# Substitutions in an antibody Fv against a fungal yippee-like protein

Our target was Protein yippee-like, from Fungi.

Target sequence: MGFTYRAYLDEEAKRCKIYACSKCNSHLSTFDYLISKDFHGVHGKAYLFENVVNIVVSHESEVREMTTGKHLIRYISCSGCDEELGWKYIKAYERDQKYKEGKFILEKCGLEQIVSVARDRILK

Starting Fv, numbered sequentially along each chain: VH: QVQLQESGPGLVKPSQTLSLTCSFSGFSMSDSNALVGWIRQPSGKGLEWLAHIVGSGKTNYNPSLKSRLTISKDTSKNQVSLKITSVTAADTAVYFCAHLWEESNAFAYWGQGTLVTVSS VL: DIQMTQSTSSLSASVGDRVTITCRASQSVYEVLNWYQQKPGKAVKLLIYYADKLQSGVPSRFSGSGSGTDYTLTISSLQQEDFATYFCQQDLSKAPTFGQGTKLEIK

The predicted pose of the binder on its target:
């Protein structure tokens, strides 16, 4: 249905936490890309990720006033099922918030955690 | 590398429908995030955005022209088309298609434009 | 609709001059503003996006600045190839709009 992330260890199996769309199970991100769980979205808890895949980023921008100041954002949805997922930070107008630019919010309510076998290399 | 090229009729009579085609390479409308738009420039005037279509199929139209505009895509042919109904002399312009690039969220790639003259 | 106004329709300058082109929006556009260059017989070229970010392949003599309703494009040392018409464009609203253009003529 969507992008599947794989990582392999040599001859060891290593579990990898994958964050998936709760509606269609498209893989969206991994634990390695999780920056912080200390965020809030429209519907409750939200997680900040360095990178997210299998999404559509809205071309319409919005300036939102947040507790940490104004931000320019673009909403994101699942490319597999159109479920609303969160947003991408485009610009932070407060200097100490610039670390968010280019990063993604996924709301917890739209996520499901799954565990897969992880490997560091792909078999030939 | 992204390239776009417009094609159109050159001359159209008043009250007819103007049909334009944008042919492109270097990206695909199978990418749900891809966007192609149409912009026109009447002689001696500025640029006017007309419409755009996204790879997902979503369309947006200039509100002042919306009732006369139809934008569509043919993903397999790498083409986007625009139709303008009931044309008048005011529709005489150079018509451009352009691709919006994700990083800038701006029209980074334009065709050379095609002149359409509405005349009896 | 957000209207974009370029108060100067045409200006002349010499090679080597510092040139500034201005653009005013009818309401704040929060730096969601692009600059384009149009030369006769060539495709339109994106120069600046998000008010001050330089597009890849654009010479560093071009720069953008501004906030709120007032924005500028600056060419720090004008070159012969910079003869063109320059347009600003806001992309904050659902219907993007352009300024009417400023034609730059080389003396």
């Amino acid at each position: 249905m969507g992008f599947t992330y794989r990582a392999y260890l040599d001859e060891e199996a290593k579990r990898c936490k994958i964050y998936a769309c709760s509606k269609c199970n498209s893989h969206l991100s991994t634990f390695d890309y999780l920056i912080s769980k200390d965020f809030h979205g429209v519907h409750g808890k939200a997680y900040l990720f360095e990178n997210v895949v299998n999404i559509v980023v809205s071309h319409e921008s919005e300036v939102r006033e947040m507790t940490t100041g104004k931000h320019l954002i673009r909403y994101i949805s699942c490319s597999g099922c159109d479920e609303e997922l969160g947003w991408k930070y485009i610009k932070a107008y407060e200097r100490d918030q610039k670390y968010k630019e280019g990063k993604f919010i996924l709301e917890k309510c739209g996520l499901e955690q799954i565990v897969s076998v992880a490997r560091d290399r792909i078999l030939k | 590398q992204v390239q776009l090229q417009e094609s159109g009729p050159g001359l159209v009579k008043p009250s007819q429908t103007l049909s334009l085609t944008c042919s492109f390479s270097g990206f695909s409308m199978s990418d749900s995030n891809a966007l192609v738009g149409w912009i026109r420039q009447p002689s001696g005037k500025g640029l006017e955005w007309l419409a755009h279509i996204v790879g997902s199929g979503k369309t947006n139209y200039n509100p002042s022209l919306k009732s006369r505009l139809t934008i569509s895509k043919d993903t397999s042919k790498n083409q986007v088309s625009l139709k303008i109904t009931s044309v008048t002399a005011a529709d005489t312009a150079v018509y451009f298609c352009a691709h919006l690039w994700e990083e800038s969220n701006a029209f980074a790639y334009w065709g050379q434009g095609t002149l359409v003259t509405v005349s009896s | 609709d957000i209207q974009m106004t370029q108060s100067t329709s045409s200006l002349s300058a010499s090679v080597g001059d510092r040139v500034t082109i201005t653009c005013r929006a009818s309401q704040s556009v929060y730096e969601v503003l692009n600059w384009y260059q149009q030369k006769p017989g060539k495709a339109v070229k994106l120069l600046i996006y998000y008010a001050d970010k330089l597009q890849s392949g654009v010479p560093s003599r071009f720069s953008g600045s501004g906030s709120g309703t007032d924005y500028t494009l600056t060419i720090s040392s004008l070159q012969q190839e910079d003869f063109a018409t320059y347009f600003c464009q806001q992309d904050l609203s659902k219907a993007p709009t352009f300024g009417q253009g400023t034609k730059l003529e080389i003396k």

Every structure and outcome here was predicted by computation, and none was measured in the laboratory.

## 1. VH N33I and VL Y50V

We began with VH N33I and VL Y50V. The asparagine had hydrogen-bonded to the backbone of target I55 and V57 and touched V56, while the tyrosine lay against target I90.

Following these substitutions, predicted binding was greatly reduced, and the Fv could not be placed reliably. Isoleucine's side chain cannot form hydrogen bonds and valine has little reach, so either change may have hurt.

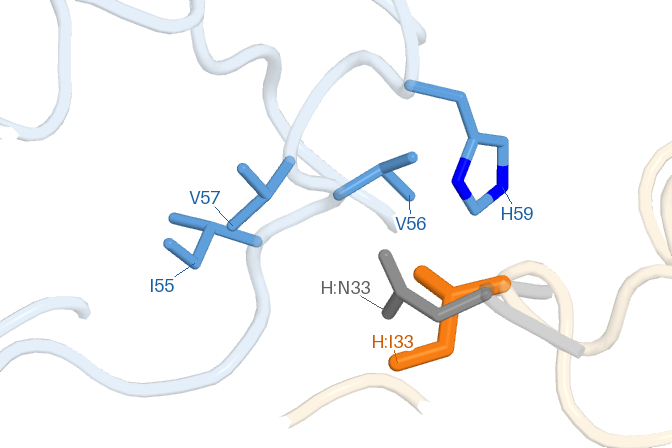
VH N33I is shown near target I55, V56, V57 and H59, with the old side chain gray, the new one orange and target residues blue. Here and below, any dashes link polar atoms that lie close in one sampled model; the text goes by what most predictions agree on, which may be fewer bonds.

## 2. VL Y30G and VL Y50V

This mutant paired VL Y30G with VL Y50V. VL Y30 had touched target V63 and Y93, its backbone hydrogen-bonding to the latter, and VL Y50 had covered target I90.

Note the result: predicted binding went down sharply. No trustworthy complex emerged, plausibly because removing both rings took away too much contact surface.

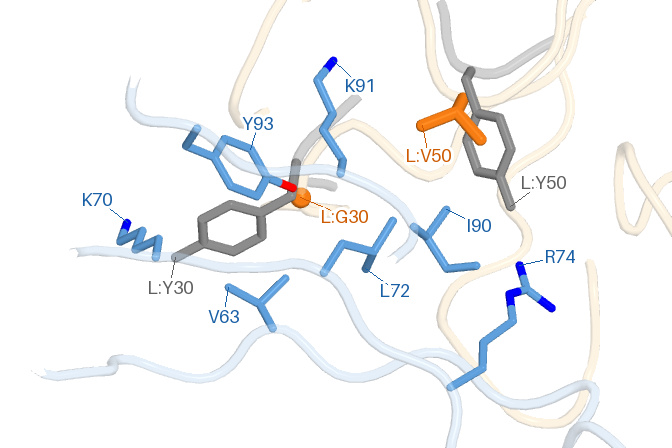
VL Y30G and Y50V appear with target V63, K70, L72, R74, I90, K91 and Y93.

## 3. VH L35A and VL E31M

VH L35A shortened a leucine resting on target H59, and VL E31M replaced the salt-bridge partner of target K91.

This variant was predicted to be a far worse binder than the start, which remained the best design so far. Its placement was uncertain. Losing the charge pair may have mattered, but we could not separate the two effects.

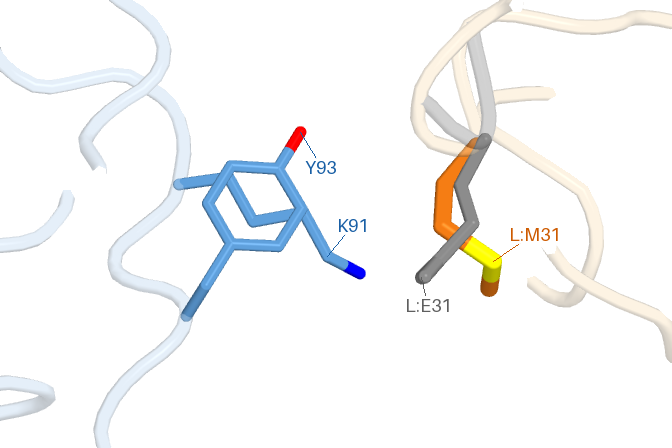
VL E31M is overlaid on the earlier design's pose, beside target K91 and Y93.

## 4. VH V54T and VL D91R

Next came VH V54T and VL D91R. Neither original residue had made consistent contact with the target.

Following these substitutions, predicted binding was enhanced, and both were carried forward. The threonine grazed target H59, the arginine hydrogen-bonded to that residue's backbone, and the backbone of VH E102 gained a bond to target R74. Arginine's reach is a plausible explanation, although the threonine may have contributed.

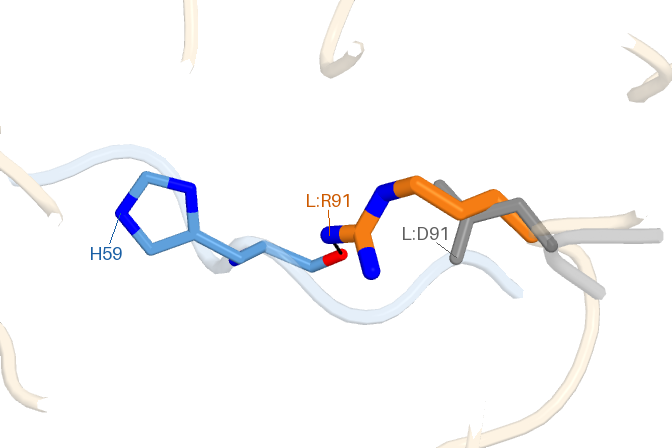
VL D91R is shown beside target H59.

## 5. VH T59I

VH T59I replaced a CDR-H2 threonine that had no lasting target contact.

Note that predicted binding stayed roughly put, so the threonine was retained. Isoleucine did not engage the target either, which probably explains the indifference.

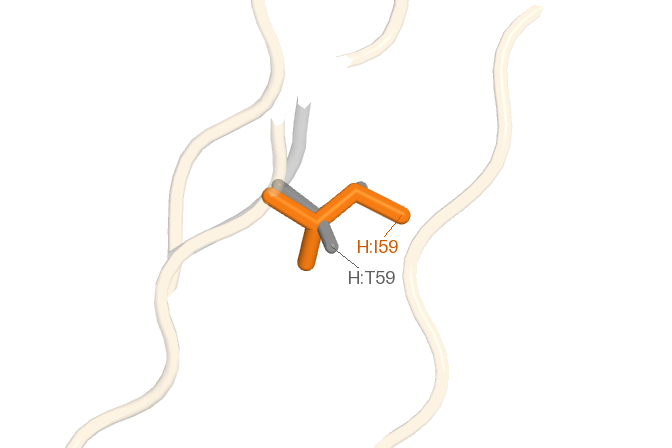
VH T59I is shown with no target residue close enough to draw.

## 6. VL R91S and VL K94Y

Here VL R91S accompanied VL K94Y. The arginine had bonded to the backbone of target H59, and the lysine had lain against target E60 in a salt bridge.

The variant was a far worse predicted binder than the best design so far. Serine only brushed H59, tyrosine only brushed E60, and VL Y30 lost a hydrogen bond to target K70. Long, positive side chains seemed better suited to this acidic loop.

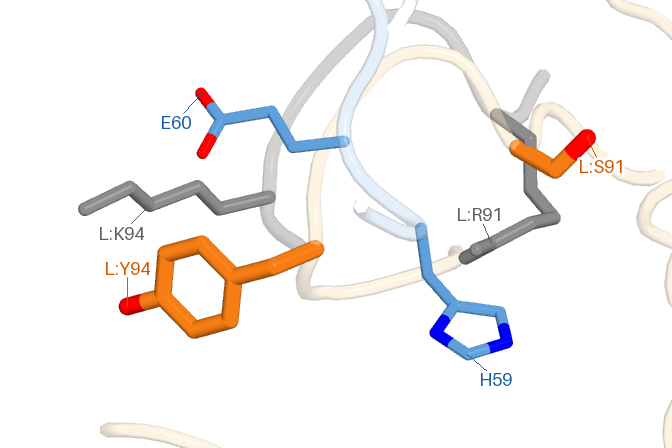
VL R91S and K94Y appear with target H59 and E60.

## 7. VH N105G and VL V32A

VH N105G removed a side chain that hydrogen-bonded to the backbone of target H59 and touched both H59 and R74. VL V32A trimmed a valine resting against target L72.

Following this pair, modelled binding was strongly reduced. There was no dependable structure to inspect, but the smaller residues may have left gaps in the interface.

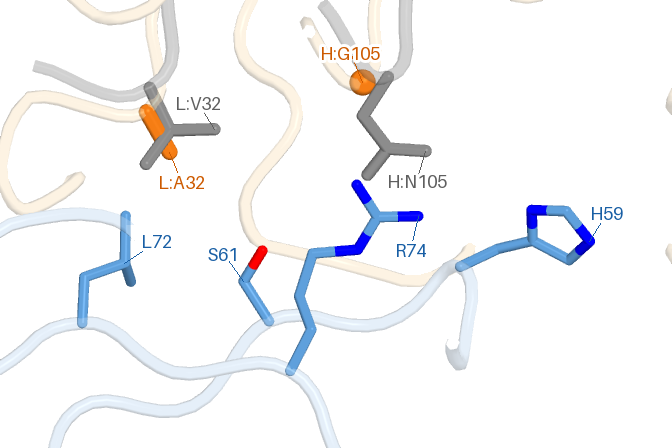
VH N105G and VL V32A appear with target H59, S61, L72 and R74.

## 8. VL Y50Q and VL R91S

VL Y50Q replaced the ring over target I90, while VL R91S replaced the arginine bonded to the backbone of target H59.

Note the prediction: binding fell steeply, and the binding geometry was unresolved. Polar glutamine may suit isoleucine poorly, and serine was probably too short to stand in for arginine.

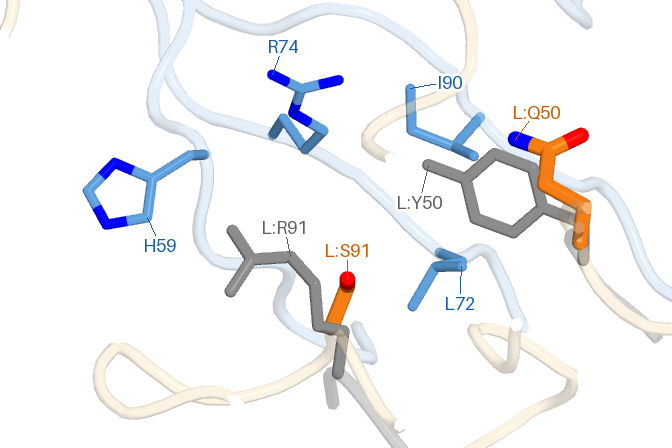
VL Y50Q and R91S appear with target H59, L72, R74 and I90.

## 9. VH S32K and VH L35A

In CDR-H1, VH S32K came with VH L35A. The serine had only skimmed target V56, and the leucine had rested on target H59.

This variant was a better predicted binder and became the best design so far. The lysine lay along V56, hydrogen-bonded to the backbone of target S79 and formed a salt bridge with target D82. Alanine still touched H59, while VH E102 gained contact with target V57, and VL Y30 with target K70. The lysine's new partners offered a likely reason, though neither substitution was tried alone.

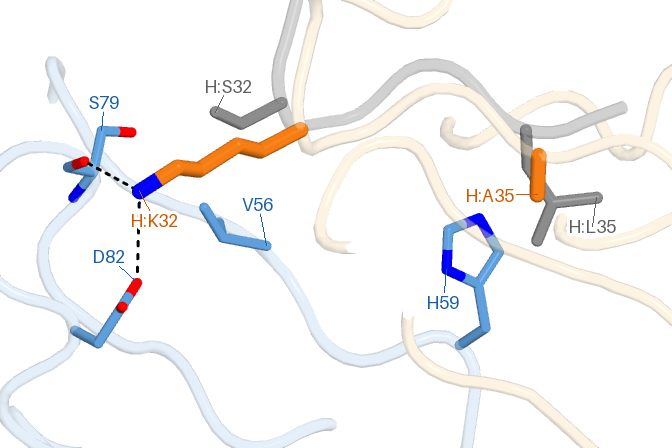
VH S32K and L35A appear with target V56, H59, S79 and D82.

## 10. VH T59I

VH T59I returned on this new background, where the threonine still lacked a stable target contact.

Following the substitution, predicted binding was essentially unaltered, and it was not kept. Isoleucine again found no partner, and VL Y30 lost its packing against target K70, apparently at little cost.

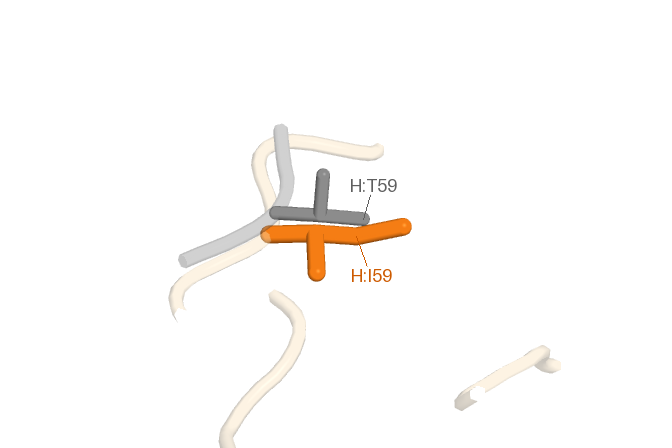
VH T59I is shown without target residues, none being near enough.

## 11. VH K32S and VH L100K

VH K32S removed the lysine that reached target V56, S79 and D82. VH L100K replaced a leucine lying against target H59.

Note the outcome: predicted binding dropped a long way. Serine kept only the V56 contact, while the new lysine touched and hydrogen-bonded to H59. Packing was also lost between VH A35 and target H59, and between VL Y30 and target K70. The missing salt bridge, the cost of partly burying a charge, or both may have outweighed the new bond.

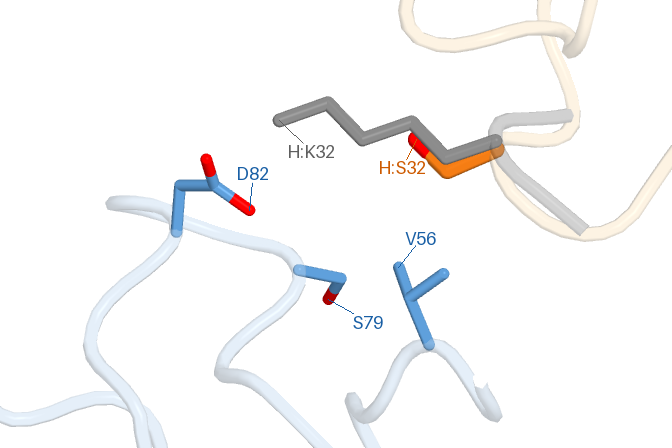
VH K32S is shown with target V56, S79 and D82.

## 12. VL Y30N and VL S93F

This mutant combined VL Y30N and VL S93F. The tyrosine had touched target V63, K70 and Y93, hydrogen-bonding to K70 and, through its backbone, to Y93. The serine had scarcely reached target E60.

The variant was predicted to bind far worse than the best design so far and could not be positioned with confidence. Asparagine probably could not replace the ring's broad surface, and phenylalanine may have added crowding.

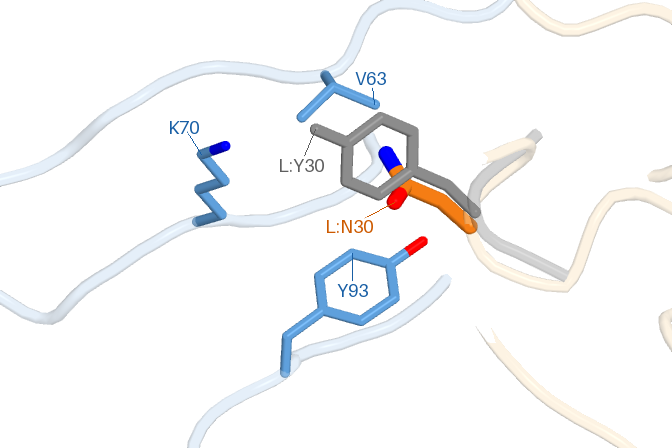
VL Y30N is overlaid on the earlier design's pose, with target V63, K70 and Y93.

## 13. VH W101G

VH W101G removed a CDR-H3 tryptophan that had no persistent target contact.

Following this substitution, predicted binding was enhanced, and the glycine was carried forward. It made no steady contact itself. VH T54 settled against target H59, while VH E102 lost its contact with target V57 and its salt bridge to R74. These contacts did not readily explain the gain; perhaps glycine eased the loop's conformation.

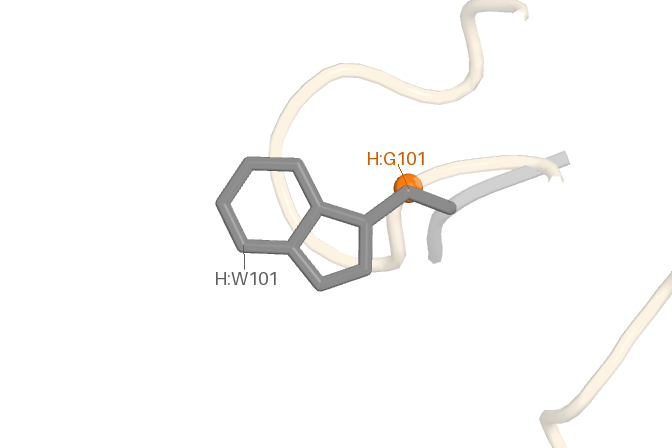
VH W101G is shown with no target residue in drawing range.

## 14. VH N33D

VH N33D exchanged an amide for a carboxylate. The asparagine had touched target V56 and hydrogen-bonded to the backbone of I55 and V57, with its own backbone bonding to target H59.

Note that predicted binding went down. Aspartate kept everything except the I55 bond, probably because its side chain cannot donate a hydrogen to a backbone carbonyl.

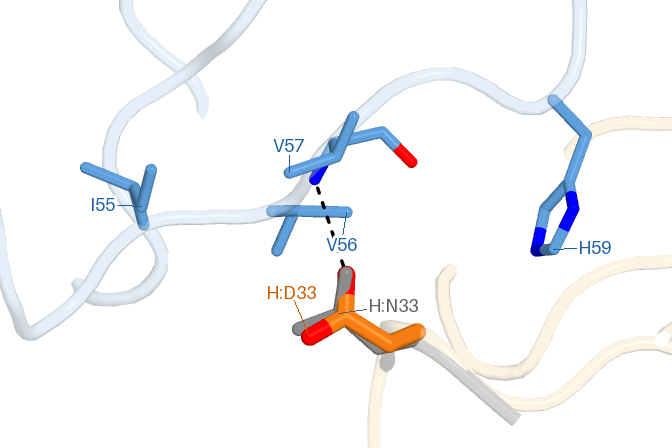
VH N33D appears with target I55, V56, V57 and H59.

## 15. VH N33F and VH L100F

VH N33F replaced that same strand-binding asparagine, and VH L100F enlarged the leucine against target H59.

This variant was a worse predicted binder than the best design so far. Both rings touched H59, and VH F33 also met target V57 and kept its backbone bond to H59. However, the hydrogen bonds to the strand vanished, as did VH T54's packing against H59 and VH E102's backbone bond to target R74. Aromatic surface seemingly could not compensate.

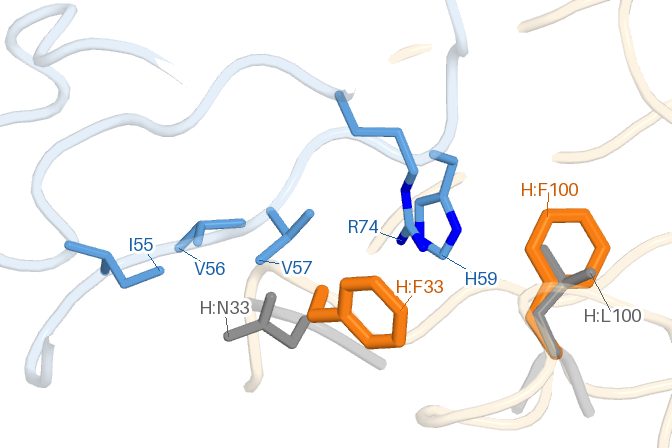
VH N33F and L100F appear with target I55, V56, V57, H59 and R74.

## 16. VL P96Y

VL P96Y replaced a CDR-L3 proline that had no regular target contact.

Following this change, modelled binding was about the same, so the proline stayed. Tyrosine hydrogen-bonded to target E60, but that may only have repaid the cost of displacing water.

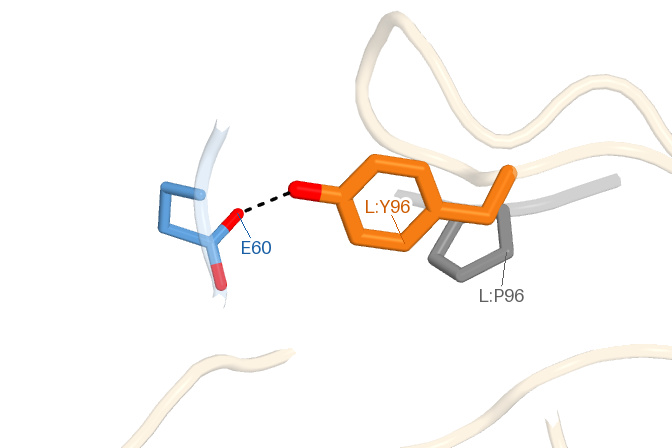
VL P96Y is shown beside target E60.

## 17. VH N105T

VH N105T replaced the asparagine that touched target H59 and R74 and bonded to the H59 backbone.

Note that predicted binding hardly moved, and the asparagine was retained. Threonine touched both residues but lost the hydrogen bond, and VH T54 no longer packed against H59. In possible compensation, VH K32 packed against target S79, the VH E103 backbone bonded to target R74, and VL R91 formed a salt bridge with target E60.

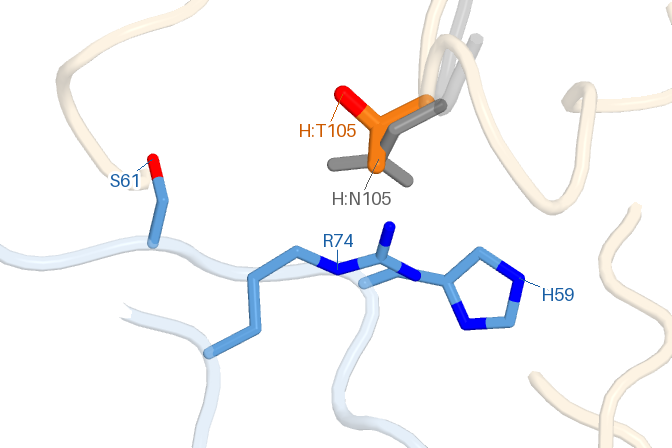
VH N105T appears with target H59, S61 and R74.

## What the predictions favored

The best design overall was mutant 13, carrying VH S32K, L35A, V54T and W101G with VL D91R. It was predicted to bind far better than the start, with a confidently modelled interface.

Its sequence: VH: QVQLQESGPGLVKPSQTLSLTCSFSGFSMSDKNAAVGWIRQPSGKGLEWLAHITGSGKTNYNPSLKSRLTISKDTSKNQVSLKITSVTAADTAVYFCAHLGEESNAFAYWGQGTLVTVSS VL: DIQMTQSTSSLSASVGDRVTITCRASQSVYEVLNWYQQKPGKAVKLLIYYADKLQSGVPSRFSGSGSGTDYTLTISSLQQEDFATYFCQQRLSKAPTFGQGTKLEIK

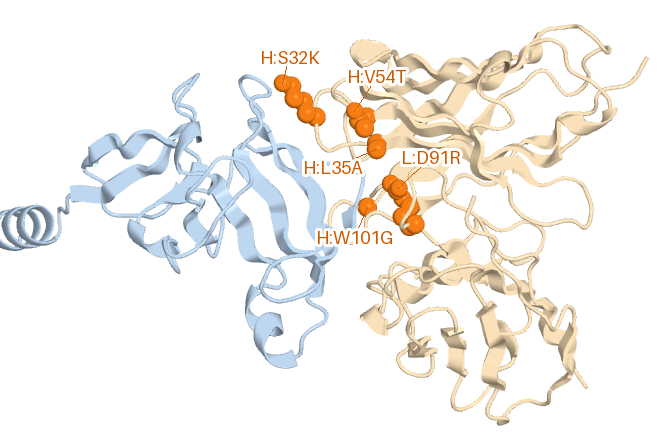
The whole complex shows the target in pale blue and the Fv in pale orange, with side chains that differ from the start as orange spheres.

So what did this target want? The predictions favored surrounding target H59 with uncharged side chains at VH A35, T54 and L100, while VL R91 and VH N105 bonded to its backbone. Threonine served about equally well at VH 105. Along target I55 to V57, they favored an amide at VH 33, and within CDR-H3, glycine over tryptophan at VH 101.

Around that center, they favored complementary charges: VH K32 for target D82, VL K94 near target E60, and VL E31 for target K91. They also favored tyrosines at VL 30 and 50, against target Y93 and I90 respectively, and valine at VL 32 against target L72. These preferences came from paired substitutions, so each was less certain individually.

The predictions argued against shrinking those tyrosines, removing those charges, or placing an acid or bulky hydrophobe at VH 33. An extra hydrogen bond alone did not guarantee better predicted binding.